# Nanobody substitutions against a Geodermatophilaceae thioredoxin family protein

Target sequence: MSAVSLSERDFAATVAGDGIVLVDFRAPWCGPSRRFGPVLEAAARRHPDVRLAAVDIEAERDLARAVGVRAVPTLLVYRDGVLVFAEPGALAADSLDLLIATIRDLDMRAVREQYPAG

Starting nanobody sequence: QVQLQESGGGLVQAGGSLRLSCATSTHISSLKAVAWFRQAPGKEREFVAVLYIRSGSTDYANSVKNRFTISRDNAKNTVYLQMNSLKPEDTAVYYCAARTKDGVLRLRDLFDNWGQGTQVTVSS

Predicted complex (target, then binder):
Amino acid sequence: MSAVSLSERDFAATVAGDGIVLVDFRAPWCGPSRRFGPVLEAAARRHPDVRLAAVDIEAERDLARAVGVRAVPTLLVYRDGVLVFAEPGALAADSLDLLIATIRDLDMRAVREQYPAG
Amino acid sequence: QVQLQESGGGLVQAGGSLRLSCATSTHISSLKAVAWFRQAPGKEREFVAVLYIRSGSTDYANSVKNRFTISRDNAKNTVYLQMNSLKPEDTAVYYCAARTKDGVLRLRDLFDNWGQGTQVTVSS
């Protein structure tokens, strides 16, 4: 499952929806970023309930700045419109599966109570 | 702030079995997840198995599927790792880990409490 490319125009609507959205902030000049893409696509195939999106930080500099992304690759994960994971660096396939499973297990009512402005 | 104490490690022949225990200082029902990780010398710590407390769901690393089983005993505040059909490549220090909170997660915060580890050595 290939990632949907996002811009500043469609980012907010995409991450606001129900369910889990993986957003990979990437750059074509970054080797680790290029290697992480296939890992994410394989994970999305293993987890068909998860949506996969990508942001090219060279094309979307203002968006990257607005969400605080300072390095590539950086993975942001939203669940039900709430940012629940944000970390620079590529993840191994097993770590990514564990992350997705963990995010499915979150009590989103409790999460929203911790980050009401979120 | 949850204390985790592993036990049950030791030396076992290939093909043998061991059961690891992770005693928790609080009721298991107050935790969100309990997992086992392992680390062989010179290698990175790797995921082995996880038990999600509320749902009861479990998951395993591919290398241990169908050989290892994670389970719990609420009365004893203990999570177990039953390890069957052990291989020399299972030799490692095994760590119990727990997640106690929901919230914005970093990878290191997926499990926010860790035990000291117990050595498992599988001889050929």

The site on this thioredoxin family protein comprised a helical face, including Leu98, Thr102 and Asp105, and a neighbouring strand around Phe85. The nanobody binder covered the helix with framework, CDR2 and CDR3 residues, while CDR3 also reached the strand. Residues are numbered sequentially along each chain, not by an antibody scheme.

No experimental measurements were used; all structures and binding effects were computational predictions.

## 1. Position 102

Serine in place of the binder's CDR3 Asp102 was predicted to be neutral for binding. Aspartate had touched target Leu106 and made a backbone hydrogen bond to Gln114, but lay near the like-charged Asp107. Serine touched target Ala110 instead, and binder Arg99 lost its salt bridge to target Asp105. Relief of repulsion may have offset these losses. The starting design was retained.

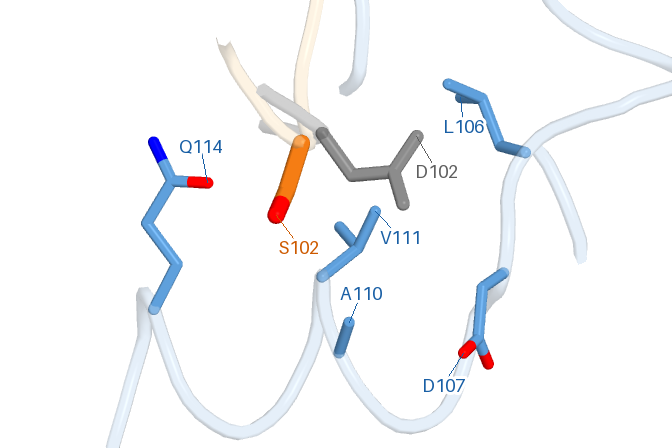
Serine replacing Asp102 near target Leu106, Asp107 and Ala110, with the old side chain gray, the new orange and target residues blue. The close-ups each come from a single predicted structure, whose polar contacts are dashed; the text goes by what most predictions agree on, which may be fewer bonds.

## 2. Position 110

When introduced into CDR3, phenylalanine in place of Leu110 greatly impaired predicted binding. It kept leucine's contacts with target Leu99 and Thr102 and added Phe85. The rigid ring may have fitted poorly between helix and strand, and it was discarded.

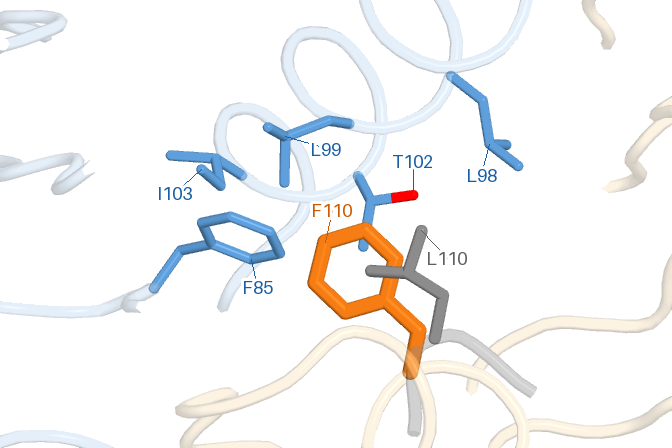
Phenylalanine replacing Leu110 near target Phe85, Leu99 and Thr102.

## 3. Position 102

With tyrosine in place of the binder's Asp102, predicted binding was worse. Tyrosine lay against target Gln114 and hydrogen-bonded to it, but gave up the Leu106 contact. Since serine had lost that contact harmlessly, bulk was the likelier problem. Aspartate was kept.

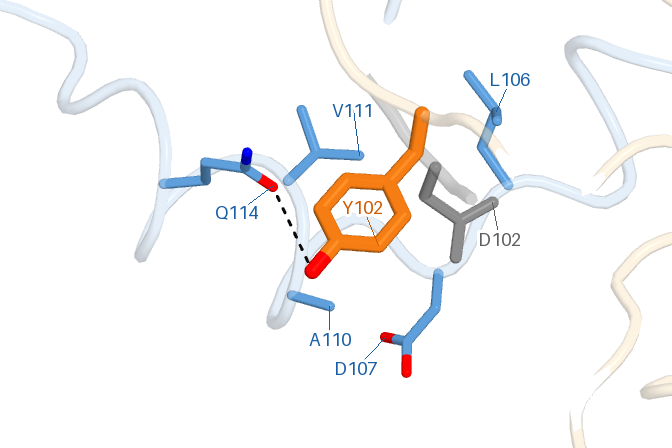
Tyrosine replacing Asp102 near target Leu106 and Gln114.

## 4. Position 102

With asparagine in place of the binder's Asp102, the modelled interface was about as strong as before. Asparagine preserved the backbone hydrogen bond to target Gln114, bonded further to that residue and exchanged Leu106 for Ala110. Removing the charge again brought no net gain, so the starting design stood.

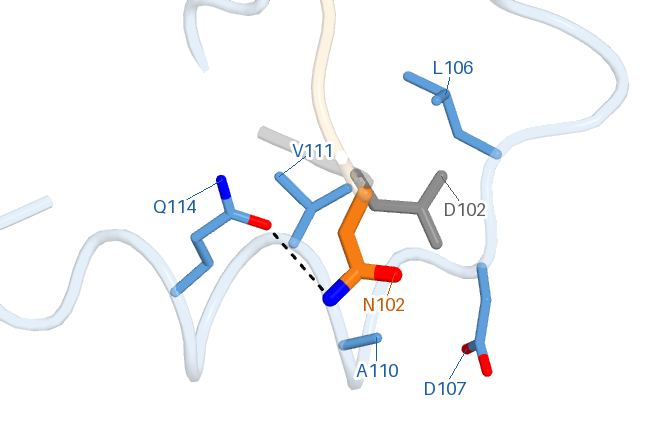
Asparagine replacing Asp102 near target Asp107, Ala110 and Gln114.

## 5. Positions 52 and 110

Phenylalanine in place of CDR2 Tyr52, together with methionine in place of CDR3 Leu110, was a predicted upgrade to binding. Phenylalanine retained the contacts with target Ala101, Thr102 and Asp105. Methionine kept target Leu99 and Thr102 and added Leu98, perhaps because its flexible chain could follow the helix surface. Binder Asn62 also gained a backbone hydrogen bond to target Asp94. Neither substitution could be credited alone, and both were carried forward.

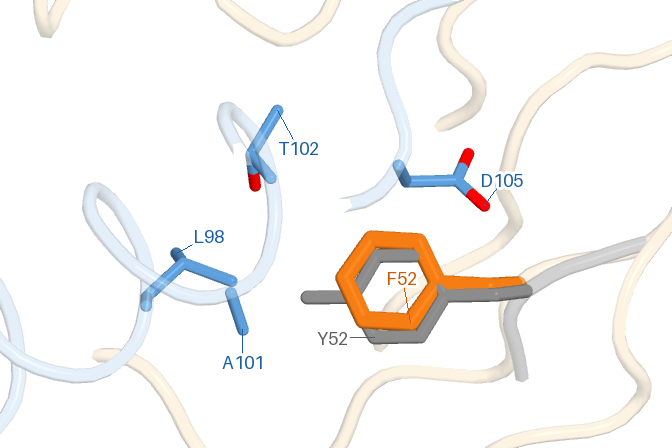
Phenylalanine replacing Tyr52 near target Ala101, Thr102 and Asp105.

## 6. Positions 99 and 103

When introduced into CDR3, serine in place of Arg99 and tyrosine in place of Gly103 impaired computed binding relative to the best design so far. Serine lost arginine's contact with target Thr102 and salt bridge to Asp105. Tyrosine rested against target Gln114 and Tyr115, which glycine had only grazed, while binder Asp102 lost contacts. Either substitution could have been responsible; both were dropped.

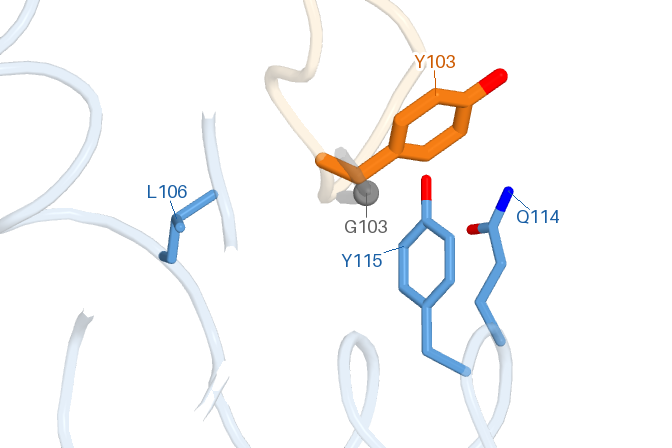
Tyrosine replacing Gly103 near target Gln114 and Tyr115.

## 7. Positions 52 and 111

With tyrosine in place of CDR2 Phe52 and glycine in place of CDR3 Phe111, predicted binding was far worse. The model could not place this mutant reliably, so its contacts were unknown. Glycine removed a ring that had touched target Leu98 and may have loosened the loop, although its effect was not isolated. Neither substitution was kept.

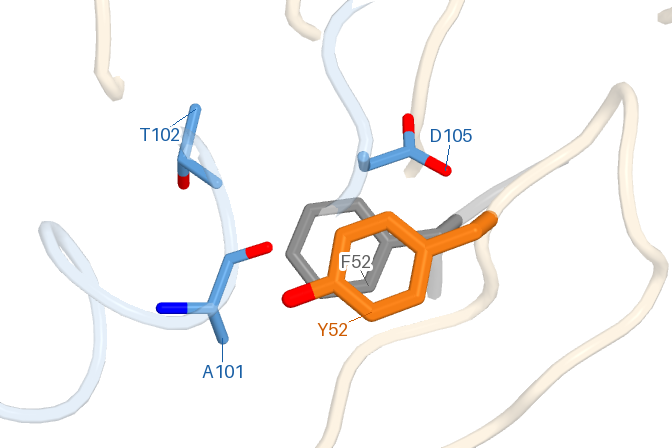
Tyrosine replacing Phe52, with target Ala101, Thr102 and Asp105.

## 8. Position 52

With tryptophan in place of the binder's Phe52, the modelled interface was neither stronger nor weaker. The larger ring covered the same target residues, Ala101, Thr102 and Asp105, suggesting room to spare. Binder Arg99 lost its salt bridge without evident net cost. Phenylalanine was retained.

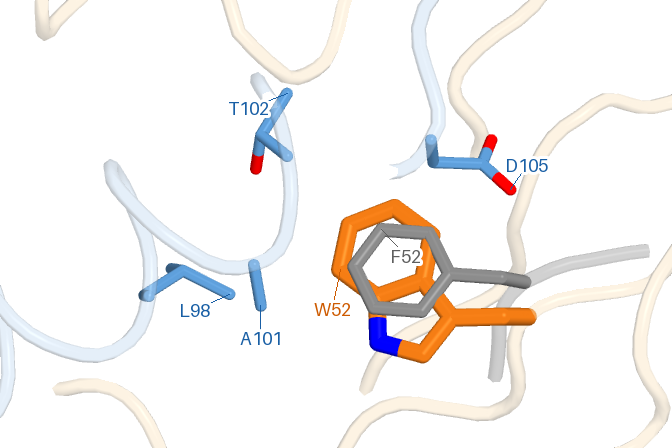
Tryptophan replacing Phe52 near target Ala101, Thr102 and Asp105.

## 9. Position 99

Histidine in place of the binder's Arg99 was a large predicted downgrade to binding. Shorter and mostly uncharged, it only brushed target Thr102 and Leu106 and formed no salt bridge. Binder Asp102 also lost contact with target Leu106 and Asp107. Because other mutants had tolerated losing the salt bridge, arginine probably also contributed through packing or loop support. It was retained.

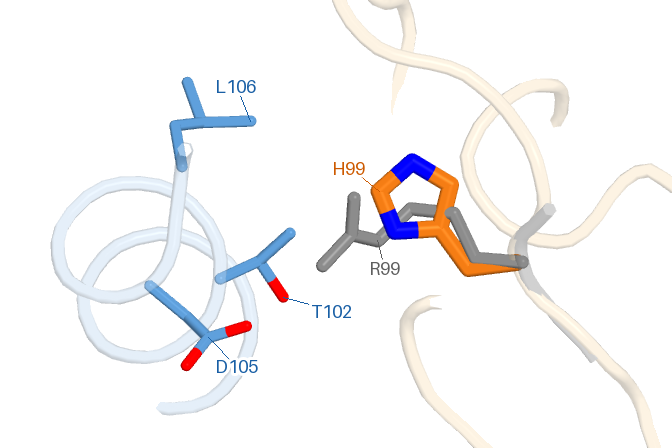
Histidine replacing Arg99 near target Thr102, Asp105 and Leu106.

## 10. Positions 32 and 99

When introduced together, phenylalanine in place of CDR1 Lys32 and lysine in place of CDR3 Arg99 impaired predicted binding. Phenylalanine reached target Thr102, Asp105 and Leu106, whereas Lys32 had hardly met Asp105. Binder Lys99 kept the contact with target Thr102 but, despite its charge, lacked the salt bridge. Their separate effects were unresolved, and both were dropped.

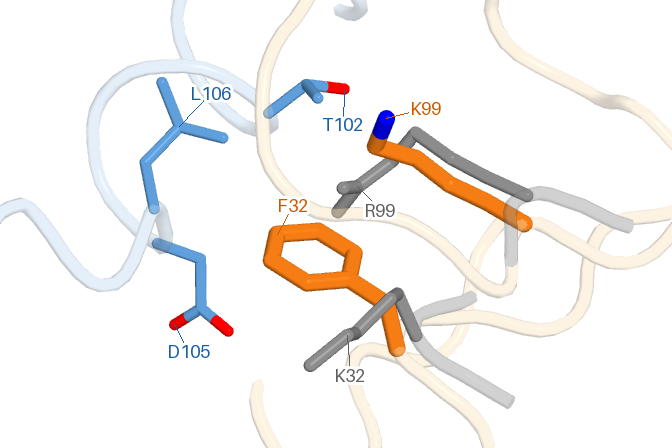
Lysine replacing Arg99 and phenylalanine replacing Lys32 near target Thr102, Asp105 and Leu106.

## 11. Positions 50 and 105

With tyrosine in place of CDR2 Val50 and threonine in place of CDR3 Leu105, computed binding was much worse. Tyrosine added target Ala101 to valine's Leu98 contact. Threonine lost leucine's backbone pairing with target Val84 and its packing against Phe85 and Thr102. Crowding at the helix or detachment from the strand could have contributed. The pair was discarded.

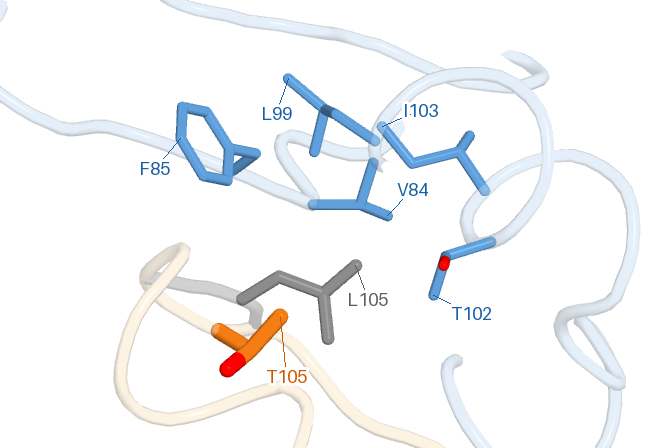
Threonine replacing Leu105 near target Val84, Phe85 and Thr102.

## 12. Position 50

With tryptophan in place of the binder's Val50, the predicted interface became much weaker. The ring touched target Asp97 and Ala101 as well as Leu98, but binder Asn62 lost its hydrogen bond to target Asp94. Its bulk plausibly shifted the framework against the helix, and a new salt bridge from binder Arg108's CDR3 neighbour Arg106 to target Glu87 did not compensate. Valine stayed.

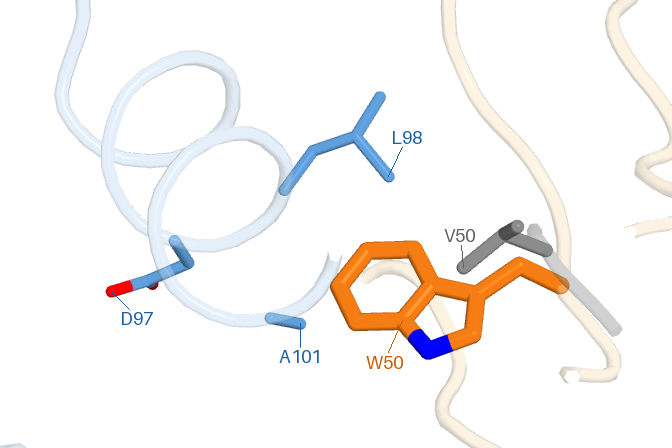
Tryptophan replacing Val50 near target Asp97, Leu98 and Ala101.

## 13. Position 105

Serine in place of the binder's Leu105 was roughly neutral for predicted binding. Side-chain packing disappeared, but backbone pairing persisted, with target Ala86 instead of Val84. This suggested that the main chain mattered more here than the side chain. Leucine was kept.

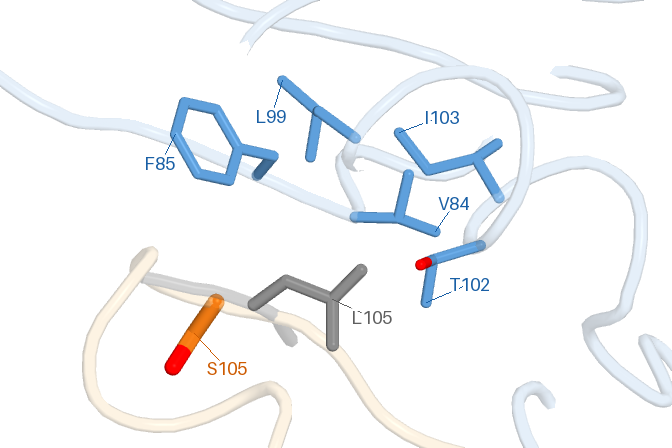
Serine replacing Leu105 near target Val84, Phe85 and Thr102.

## 14. Position 107

When introduced into CDR3, lysine in place of Leu107 improved predicted binding. Like leucine in the best design so far, it only skimmed target Phe85 and Glu87, so its own contacts did not explain the gain. However, binder Arg108 formed hydrogen bonds to the backbone of target Pro88 and Gly89, and binder Val104 settled against target Val84. The loop may have seated better, helped by positive charge near target Glu87. Lysine was carried forward.

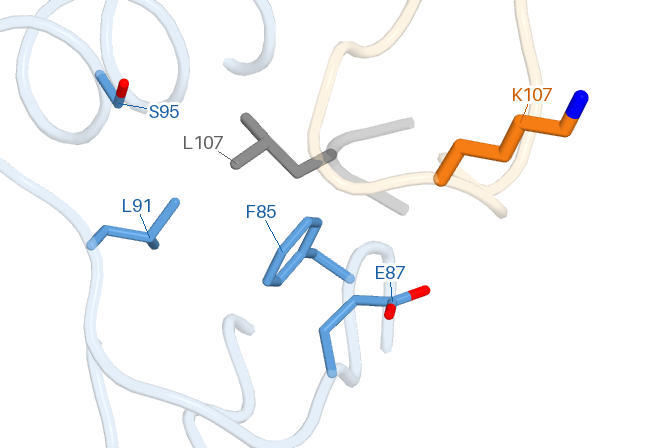
Lysine replacing Leu107 near target Phe85, Glu87 and Leu91.

## 15. Positions 52 and 54

With tyrosine in place of Phe52 and lysine in place of Arg54, both in CDR2, predicted binding was worse than for the best design so far. Tyrosine added hydrogen bonding to target Thr102, while lysine lost arginine's faint contact with target Asp105 and Asp107. Binder Phe47, Ala61 and Asn62 all left target Asp94, suggesting a shifted pose that could not be assigned to either substitution. Both were dropped.

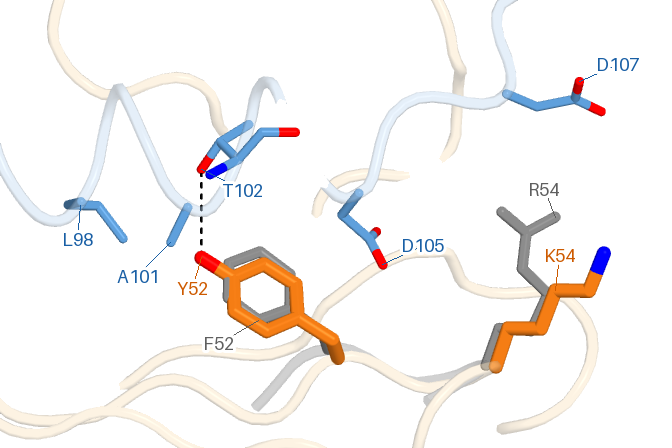
Tyrosine replacing Phe52 and lysine replacing Arg54 near target Thr102, Asp105 and Asp107.

## 16. Position 111

With tyrosine in place of the binder's Phe111, the modelled interface became weaker. Both rings made only marginal contact with target Leu98, but binder Arg108 lost its hold on target Gly89, Ala90 and Leu91. The added hydroxyl may have disturbed CDR3, so phenylalanine was retained.

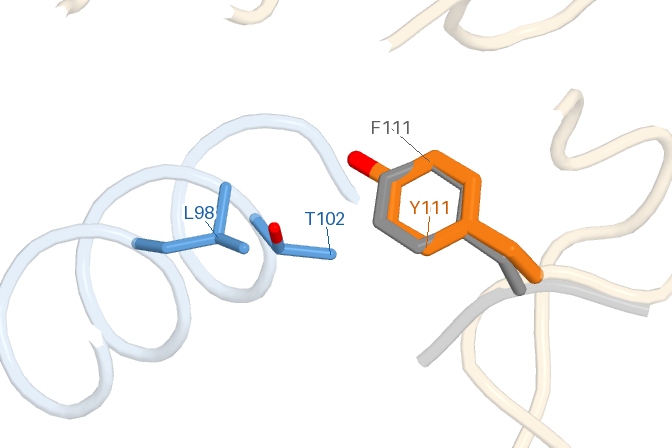
Tyrosine replacing Phe111 near target Leu98 and Thr102.

## 17. Position 50

Leucine in place of the binder's Val50 was a large predicted downgrade to binding. Although longer, it made less contact with target Leu98, and the framework lost its contacts with target Asp94. Even a modest enlargement apparently disturbed the fit, and valine was kept.

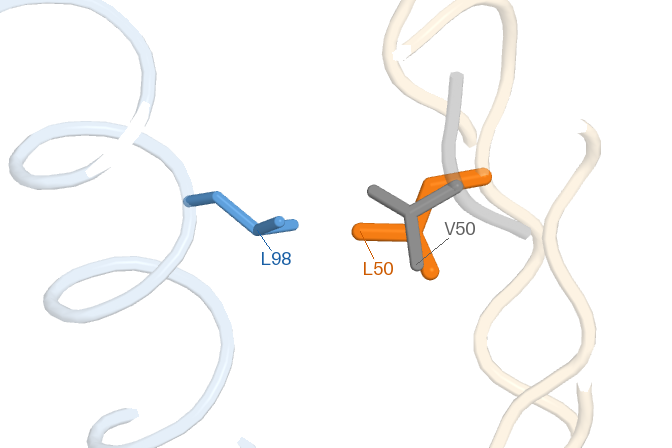
Leucine replacing Val50 near target Leu98.

## Final design and requirements of the site

The best design overall was mutant 14, carrying Phe52, Lys107 and Met110. It had a confidently modelled interface and was predicted to bind far better than the starting nanobody.

Final sequence: QVQLQESGGGLVQAGGSLRLSCATSTHISSLKAVAWFRQAPGKEREFVAVLFIRSGSTDYANSVKNRFTISRDNAKNTVYLQMNSLKPEDTAVYYCAARTKDGVLRKRDMFDNWGQGTQVTVSS

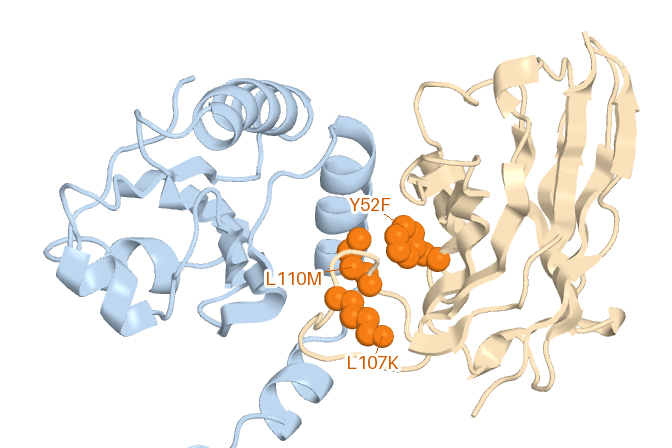
The final complex, with the target pale blue, the binder pale orange and side chains differing from the start as orange spheres.

The predictions favored close hydrophobic coverage of target Leu98 by binder Phe37, Phe47, Val50 and Met110, with the framework seated against target Asp94. Further along the helix, they favored an aromatic ring without a hydroxyl at binder position 52 and arginine at 99, facing target Thr102 and Asp105. In CDR3 they favored backbone pairing with the strand at 105, a small polar side chain at 102, and lysine at 107 beside an Arg108 bonded to the target's loop backbone.

They disfavored larger residues at binder position 50, phenylalanine at 110, tyrosine at 102 or 111, and every mutant lacking Arg99. Additional contacts were not enough when a side chain appeared to unsettle the rest of the interface.